# Designing a nanobody against a peptidase A2 domain-containing protein

The target is a peptidase A2 domain-containing protein, possibly just one domain of it. Its binding site combines a surface of strands with a helical patch.

Target sequence: MGTFRYPIVVYDPEGKNKREIQALVDTGATYTWIPRPILEDLGYRPSFKQRLRLADGNIIVRDGCEAVVEIDGARRTTVVIFGDPDSEALLGAVTLEQFSLAPDPVTKRLIPVEALLMGFLNRPS

Starting nanobody: QVQLVETGGGLVQPGGSLRLSCAASGFTFSYYVMGWARQVPGKGLEWVSRITLLGRTDYQDSVKGRFTISRDNAKSTVYLQMNSLKPEDTAVYYCAKDLFYDLSSADLWGQGTQVTVSS

The two are predicted to dock like this:
């Protein structure tokens, strides 16, 4: 469960143009969400539709694609959901796992999974 | 153990076919773009083909129409079917995790398998 924002970079499909955005770290979201205008301005178009179960149990259907995302200098292709225009970008659980990152709610940073496990074992109380 | 293991290389005559396989272990295979790169002796690595999480494929121009990349997520394996082979295709072929066009994102490589195309 993440409640802090983190800088990410979204690249166009060719890796040439980019947009830096702040995304809310949210491990309760399976997939990363990016507002549709941001994705469309980079040239992404919907390539599939995804059924999503919301926290209240309702199921919605949203457009999705594969987008190139950079976090802390590492760049990977990840599934993103097209969010509503004025919505907040969310950094979801699948993307975090792909990057081997986990939220540290104390420092409000993303850290490598191995470093987080070591931190849990040796964390000052 | 995180690793990629290529098989299927060999010696083949021009016009022949080979199928390369790359077995992955130690990571969630379905989460990553997979691909093939090749190294001609005395030259740098070049990307050959890639396949995304959702199965979209891309090919270097020189192999389009002759090579086909595929993946089987249940077996954690990526394949490269190489048809109509030419002497110019002679190279060591490497499987790579998270391959991009400029190779910069790939963070895991196999040991490679030799493909030799000659009469």
């Amino acid at each position: 469960m993440g409640t802090f924002r983190y800088p990410i970079v979204v690249y166009d499909p060719e890796g040439k143009n980019k947009r830096e955005i702040q995304a809310l770290v949210d491990t309760g979201a399976t997939y990363t969400w990016i507002p549709r205008p941001i994705l469309e301005d980079l040239g992404y178009r919907p390539s599939f539709k995804q059924r999503l179960r919301l926290a209240d149990g309702n199921i919605i259907v949203r457009d999705g694609c594969e987008a190139v995302v950079e976090i802390d200098g590492a760049r990977r292709t990840t599934v993103v959901i097209f969010g509503d225009p004025d919505s907040e970008a969310l950094l979801g659980a699948v993307t975090l796992e792909q990057f081997s990152l986990a939220p540290d709610p104390v420092t409000k940073r993303l850290i490598p999974v191995e470093a987080l496990l070591m931190g849990f074992l040796n964390r000052p109380s | 153990q995180v690793q990629l293991v290529e098989t299927g290389g060999g010696l083949v005559q021009p016009g022949g076919s080979l199928r390369l396989s790359c077995a992955a272990s130690g990571f969630t295979f379905s989460y990553y773009v997979m691909g093939w790169a090749r190294q001609v002796p005395g030259k740098g690595l070049e990307w050959v083909s890639r396949i995304t999480l959702l199965g979209r494929t891309d090919y270097q121009d020189s192999v389009k129409g002759r090579f086909t990349i595929s993946r089987d997520n249940a077996k954690s394996t990526v394949y490269l079917q190489m048809n109509s082979l030419k002497p110019e295709d002679t190279a060591v072929y490497y499987c790579a995790k998270d391959l991009f066009y400029d190779l910069s994102s790939a963070d895991l490589w196999g040991q490679g398998t030799q493909v030799t195309v000659s009469s």

Numbering is sequential along each chain and follows no antibody scheme. All structures and binding outcomes here are computed, and none is measured.

On the target, the strands present Phe48, Glu66, Val68, Arg75, Arg76, Thr77 and Val79, while the helical patch offers Val94, Glu97 and Gln98. Of the starting nanobody's binding loops, CDR1 meets the helical patch, CDR2 gathers around target Glu66, and CDR3 faces the arginines. Each round makes replacements in the incumbent, the best design so far.

## Round 1

Do Thr52→Ala, Leu53→Thr and Leu54→Lys in CDR2 improve or worsen predicted binding?

Prediction: They worsen it greatly.

In the starting design, binder Thr52 hydrogen-bonds to target Glu66, while the leucines rest against target Phe48, Glu66 and Thr77. The variant cannot be placed reliably. Losing that hydroxyl and the leucines' nonpolar bulk may both matter.

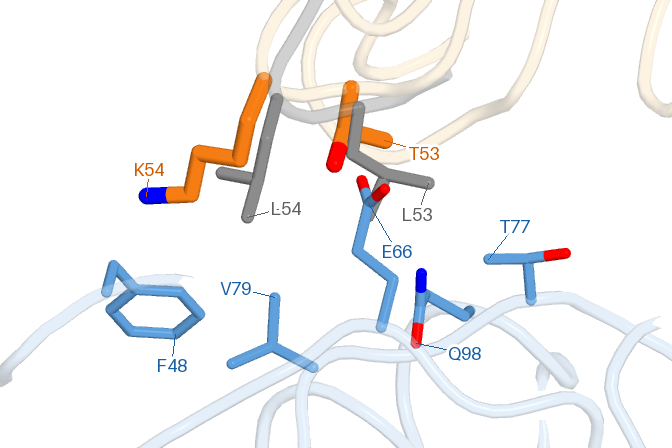
Leu53→Thr and Leu54→Lys, overlaid on the earlier pose, with old side chains gray, new ones orange, and target Phe48, Glu66, Thr77 and Val79 blue. Each close-up shows one of several predicted models, with close polar atoms joined by dashes; the text counts only contacts that most of the models share.

## Round 2

Would Tyr31→Ile, Asp58→Ser and Ser104→Asp be expected to mature affinity?

Prediction: No, they erode it.

Binder Tyr31 in CDR1 lies against the target's helical patch, Asp58 in CDR2 has no lasting contact, and Ser104 in CDR3 grazes target Arg75. The variant's position is uncertain, so the contacts cannot identify which replacement hurts.

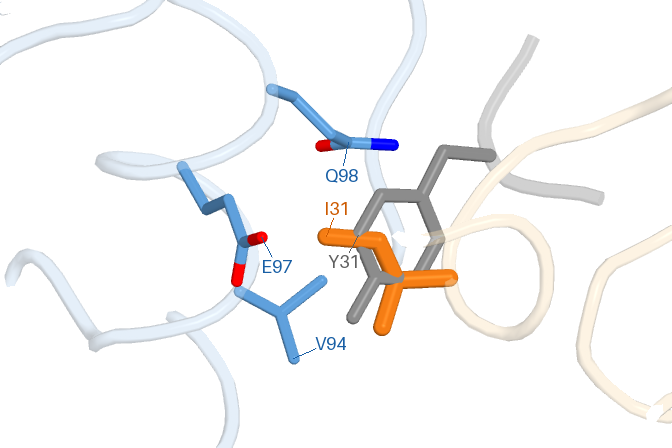
Tyr31→Ile beside target Val94, Glu97 and Gln98.

## Round 3

In your opinion, do Tyr31→Ile, Tyr32→Thr and Val33→Thr in CDR1 push predicted affinity up or down?

Prediction: Up, by a wide margin. This variant becomes the incumbent.

Binder Ile31 preserves the packing against the helical patch and a backbone hydrogen bond to target Gln98. Binder Thr32 gives up tyrosine's contacts with Gln98, and Thr33 only brushes target Thr77, where valine packed.

The nanobody also shifts. Its Arg50 gains a hydrogen bond to target Thr77, Phe100 reaches target Arg76, and Leu53 meets target Val79 while losing its backbone bond to target Glu66. Smaller CDR1 side chains may let the other loops settle better, though no single replacement can take the credit.

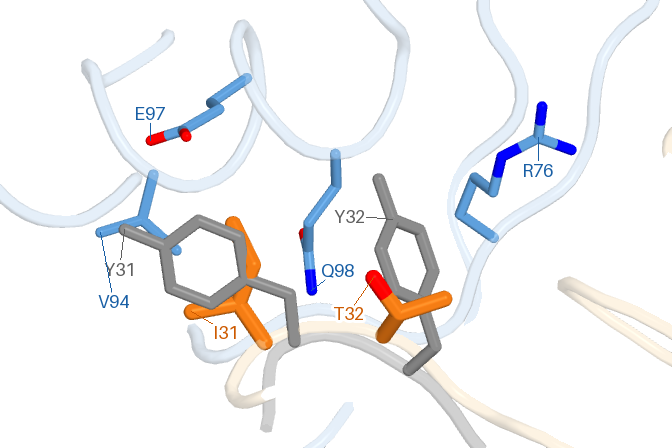
Tyr31→Ile and Tyr32→Thr with target Arg76, Val94, Glu97 and Gln98.

## Round 4

True or false: would a variant with Ile31→Pro, Tyr101→Ser and Asp107→Asn beat the incumbent in predicted binding?

Prediction: False, it falls far short.

No dependable pose emerges. Proline may distort the binder backbone where it bonds to target Gln98, and neutral asparagine cannot preserve Asp107's salt bridge from CDR3 to target Arg76. Binder Tyr101 has only a glancing contact with target Pro13 to lose.

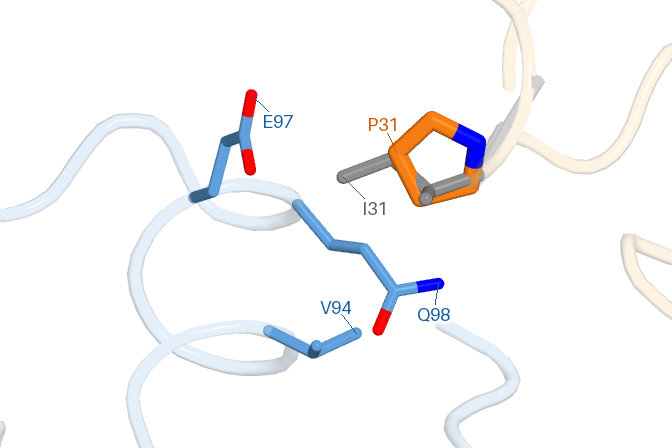
Ile31→Pro beside target Val94, Glu97 and Gln98.

## Round 5

In the model, do Thr52→Lys, Lys97→Thr and Phe100→Tyr tighten or loosen the complex?

Prediction: They loosen it severely.

Replacing binder Lys97 removes a like charge near target Arg76. However, the binder also loses the Thr52 hydroxyl that bonds to target Glu66, and adds a hydroxyl to the ring lying against target Val68, Arg75 and Arg76. Crowding is plausible, but the new pose is unresolved.

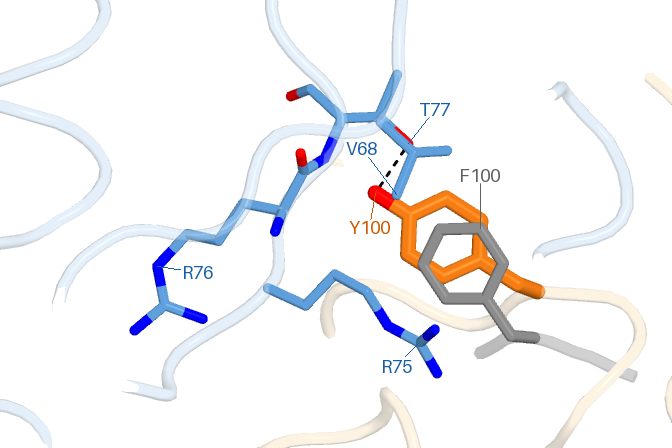
Phe100→Tyr with target Val68, Arg75, Arg76 and Thr77.

## Round 6

Can you tell whether Arg56→Tyr, Asp98→Asn and Ser105→Met improve or worsen modelled binding?

Prediction: They worsen it sharply.

Binder Arg56 and Asp98 form salt bridges with target Glu66 and Arg76 respectively, and binder Ser105 hydrogen-bonds to the backbone of target Arg75. The replacements remove these charges and the serine hydroxyl, which may be why no convincing pose appears.

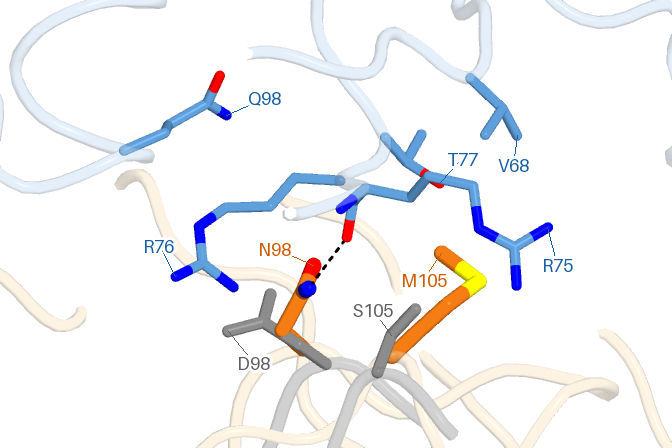
Ser105→Met and Asp98→Asn near target Arg75, Arg76 and Thr77.

## Round 7

Would Ile31→Thr, Leu53→Ala and Phe100→Met count as affinity-maturing in the model?

Prediction: No, they erode affinity heavily.

The original binder residues supply packing in every loop: Ile31 against the helical patch, Leu53 against target Glu66 and Val79, and Phe100 against target Val68 and the arginines. Smaller or more flexible side chains probably cover these surfaces less well, though the variant's placement is uncertain.

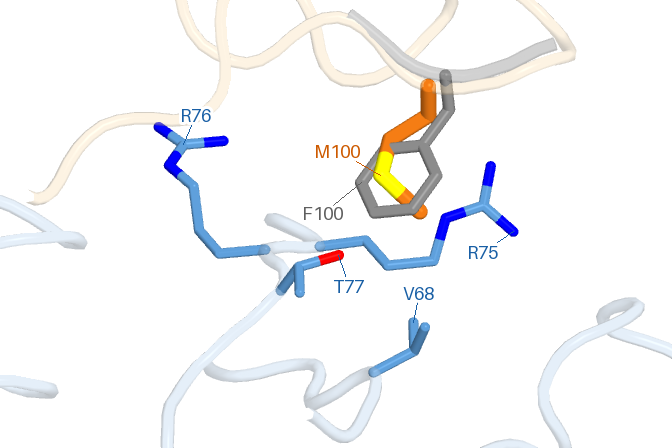
Phe100→Met, overlaid on the earlier pose, with target Val68, Arg75 and Arg76.

## Round 8

Do you think Ile31→Asp alone pushes computed affinity up or down?

Prediction: Down, steeply.

Binder Ile31 nestles against target Val94, Glu97 and Gln98. Aspartate offers little nonpolar surface to the valine and would bring a negative charge near the glutamate. Both are likely penalties, although there is no trustworthy pose to check them against.

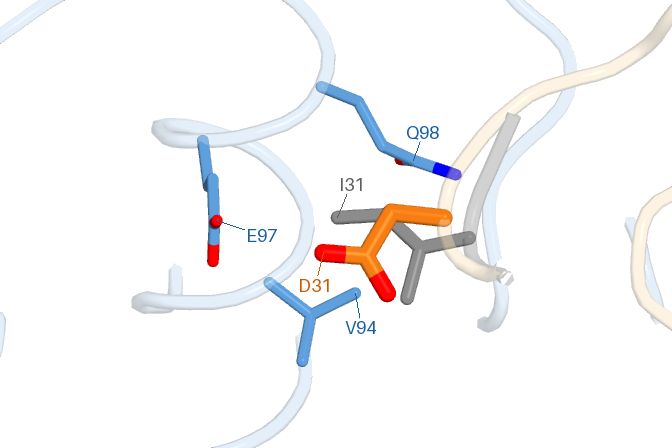
Ile31→Asp, overlaid on the earlier pose, with target Val94, Glu97 and Gln98.

## Round 9

True or false: is the Arg50→Thr variant expected to bind better than the incumbent?

Prediction: True, and it becomes the incumbent.

This CDR2 position loses its hydrogen bond to target Thr77, and threonine makes no lasting contact of its own. Binder Leu53 now packs against Thr77. Removing the long arginine may allow a fit that outweighs the lost bond.

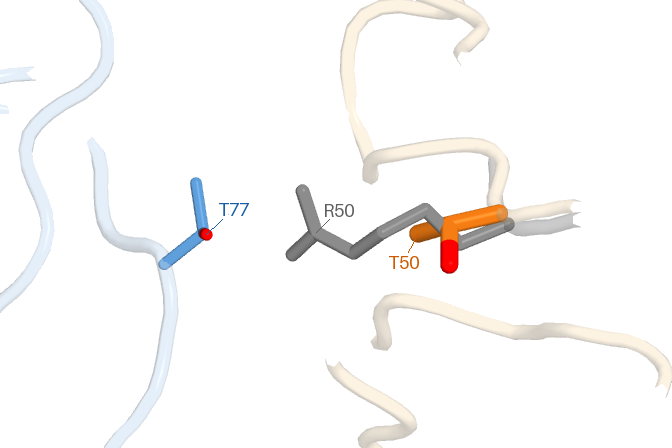
Arg50→Thr near target Thr77.

## Round 10

Do Thr50→Arg, Asp58→Ser and Tyr101→Pro tighten or loosen the modelled complex?

Prediction: They tighten it, and all three are carried forward.

Binder Arg50 recovers its hydrogen bond to target Thr77. Binder position 58 still has no steady partner, and Pro101 drops tyrosine's faint contact with target Glu14. Restoring arginine alone would simply undo round 9, so the gain presumably involves Ser58, Pro101 or both. Proline might stiffen CDR3, but the contacts do not settle this.

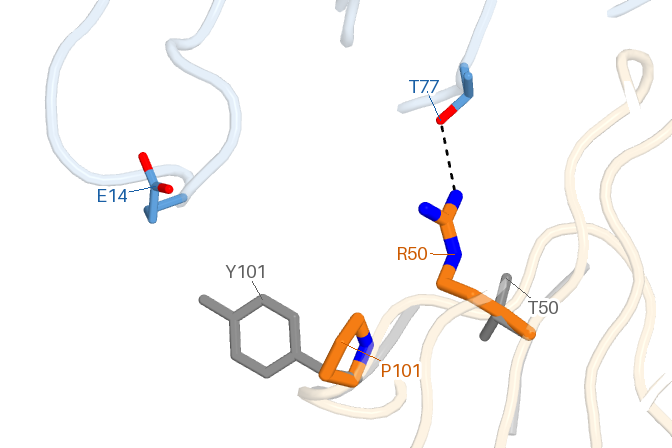
Thr50→Arg and Tyr101→Pro with target Glu14 and Thr77.

## Round 11

Do Ile31→Tyr, Ala106→Pro and Asp107→Thr improve or worsen computed binding?

Prediction: They make it much worse.

Binder Tyr31 keeps the backbone bond to target Gln98 but stops packing against it. In CDR3, Thr107 merely skims target Arg76, where aspartate formed a salt bridge. Binder position 106 remains without steady contact, yet neighbouring Ser105 loses its hold on target Arg75, suggesting a disturbed loop.

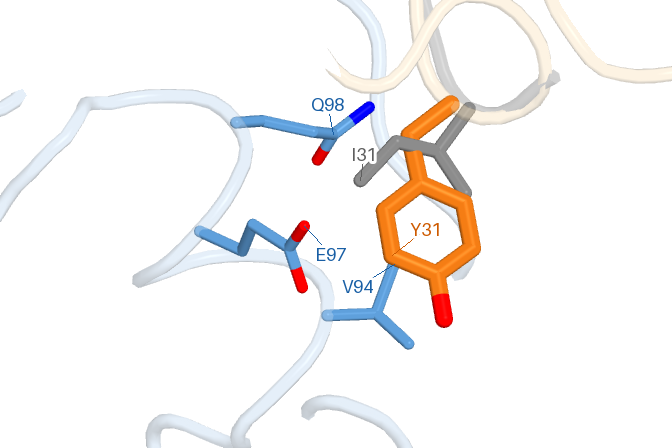
Ile31→Tyr beside target Val94, Glu97 and Gln98.

## Round 12

Is Leu54→Tyr predicted to be an affinity-maturing replacement?

Prediction: No, it erodes affinity.

Like leucine, tyrosine lies against target Phe48, Glu66 and Val79 and keeps the backbone bond to Glu66. Next door, however, binder Leu53 loses contact with target Thr77 and Val79. The larger ring seems to fit at its neighbour's expense.

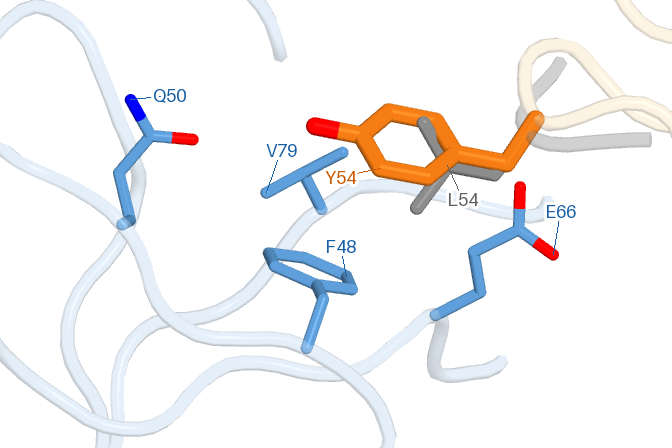
Leu54→Tyr with target Phe48, Gln50, Glu66 and Val79.

## Round 13

Which way would you expect Arg50→His to push affinity, up or down?

Prediction: Down.

Histidine loses the hydrogen bond to target Thr77, and binder Ser105 loses its bond to the backbone of target Arg75. Threonine also gives up the Thr77 bond yet helps in round 9, so the knock-on change in CDR3, or the different surrounding sequence, is a likelier explanation.

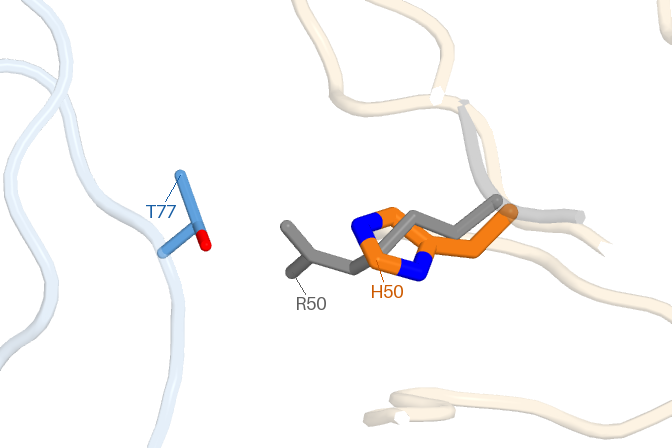
Arg50→His near target Thr77.

## Round 14

True or false: would Leu53→Asn, Arg56→Asp and Asp102→Glu give better modelled binding than the incumbent?

Prediction: False, the variant does far worse.

Its pose is unresolved. Polar asparagine probably suits target Thr77 and Val79 less well than leucine does. Binder position 56, lightly touching target Ser47 and Glu66, takes on a charge that could repel the glutamate. Lengthening binder Asp102 may also misalign its salt bridge with target Arg75.

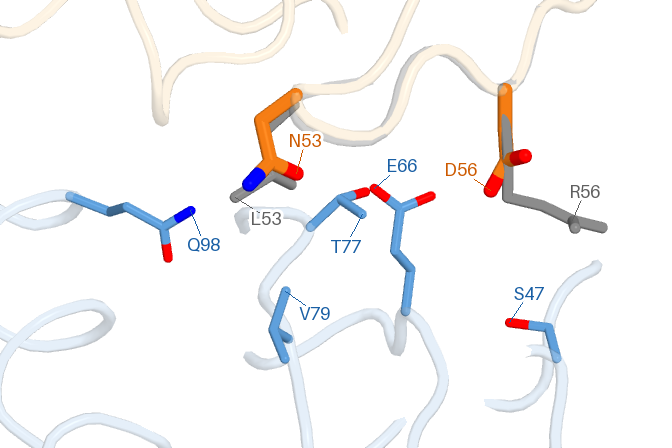
Leu53→Asn and Arg56→Asp, overlaid on the earlier pose, with target Ser47, Glu66, Thr77 and Val79.

## Round 15

In the model, does Ile31→Arg tighten or loosen the complex?

Prediction: It loosens it greatly.

Arginine gains a salt bridge to target Glu97, keeping the contact with target Val94 and the backbone bond to Gln98. But packing against Glu97 and Gln98 disappears, and binder Leu53 leaves target Val79. A charge pair apparently cannot make up for isoleucine's compact fit.

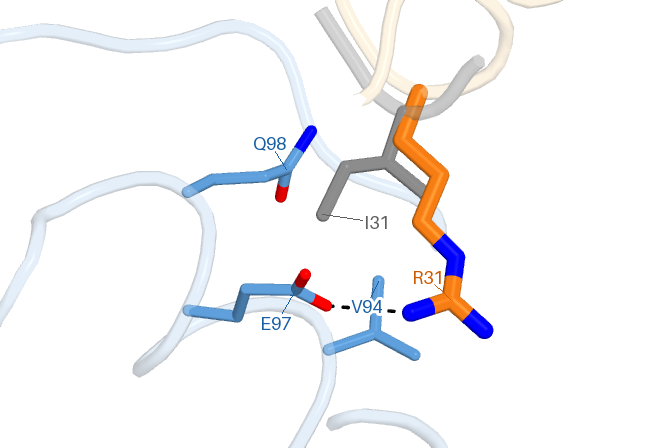
Ile31→Arg beside target Val94, Glu97 and Gln98.

## Round 16

Can you say whether Thr28→Asp, Lys97→Gly and Asp107→Met improve or worsen predicted binding?

Prediction: They worsen it severely.

In CDR1, Thr28's hydrogen bond to target Glu97 gives way to a close approach of negative charges. In CDR3, Met107 touches target Arg76 but cannot replace the salt bridge. Binder Gly97 removes a like charge near that arginine, but any relief appears to be outweighed.

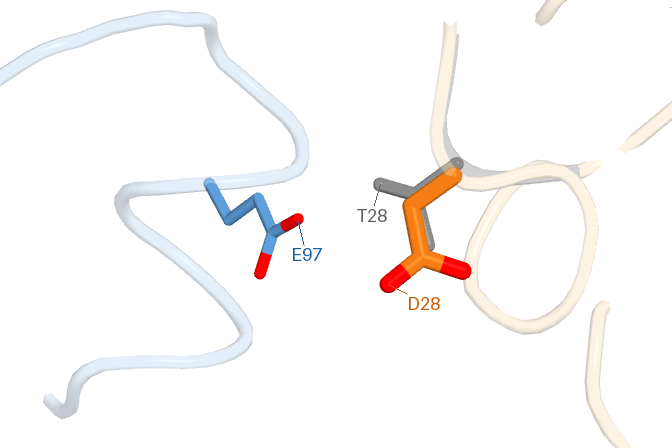
Thr28→Asp beside target Glu97.

## Round 17

Would Arg56→Lys, Asp102→Gln and Asp107→Tyr be expected to mature affinity?

Prediction: No, they erode it sharply.

Binder position 56 stays positive at the edge of the interface, but CDR3 loses aspartates that pair with target Arg75 and Arg76. The variant has no reliable placement, and the missing charges are the likeliest cause.

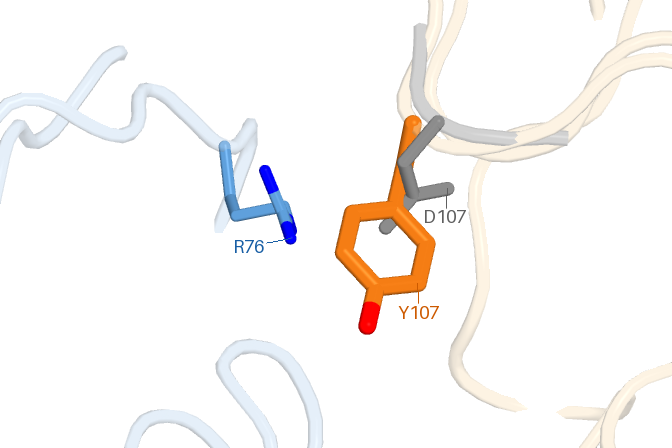
Asp107→Tyr beside target Arg76.

## Round 18

In your view, does Ser104→Trp push predicted affinity up or down?

Prediction: Down.

Ser104 in CDR3 hydrogen-bonds to target Arg75, whereas tryptophan only leans against it. Aromatic rings often pair well with arginine, but here the small hydroxyl appears to be the better partner.

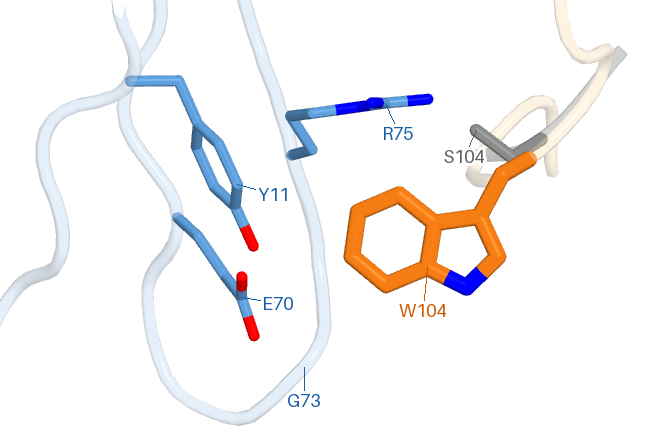
Ser104→Trp with target Tyr11, Glu70, Gly73 and Arg75.

## The best design

The incumbent from round 10 is best overall, with a confidently modelled interface and far better predicted binding than the start. It carries Tyr31→Ile, Tyr32→Thr, Val33→Thr, Asp58→Ser and Tyr101→Pro.

Final nanobody: QVQLVETGGGLVQPGGSLRLSCAASGFTFSITTMGWARQVPGKGLEWVSRITLLGRTSYQDSVKGRFTISRDNAKSTVYLQMNSLKPEDTAVYYCAKDLFPDLSSADLWGQGTQVTVSS

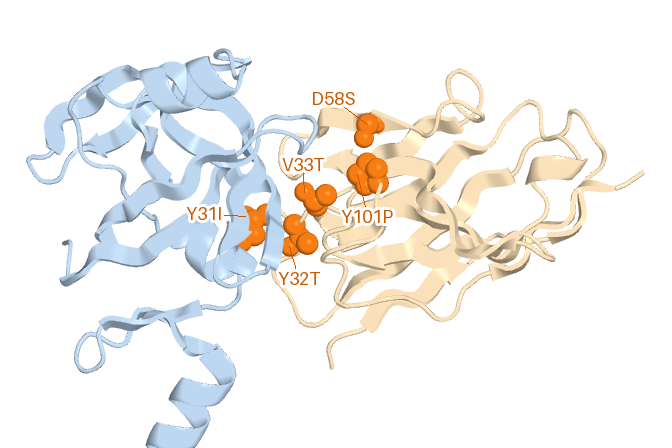
The final complex, with the target pale blue, the binder pale orange and side chains that differ from the start as orange spheres.

## What this target wants from a binder

At the target's helical patch, the predictions favor a compact nonpolar side chain at binder position 31, with isoleucine followed by small threonines at 32 and 33. Binder Thr28 provides a neutral hydrogen-bond partner for target Glu97.

On the strands, they favor binder Thr52 bonding to target Glu66, and leucines at 53 and 54 covering target Phe48, Thr77 and Val79. Binder position 50 accepts arginine or threonine.

Around target Arg75 and Arg76, they favor a CDR3 with aspartates at 98, 102 and 107, phenylalanine at 100, and small hydroxyl side chains at 104 and 105. Most of this CDR3 evidence comes from grouped replacements, as does that for positions 28, 32, 33, 52 and 53, so individual contributions remain uncertain.

Single replacements argue against either charge at binder position 31, histidine at 50, tyrosine at 54 and tryptophan at 104. Every variant that neutralizes a CDR3 aspartate is also predicted to bind far worse.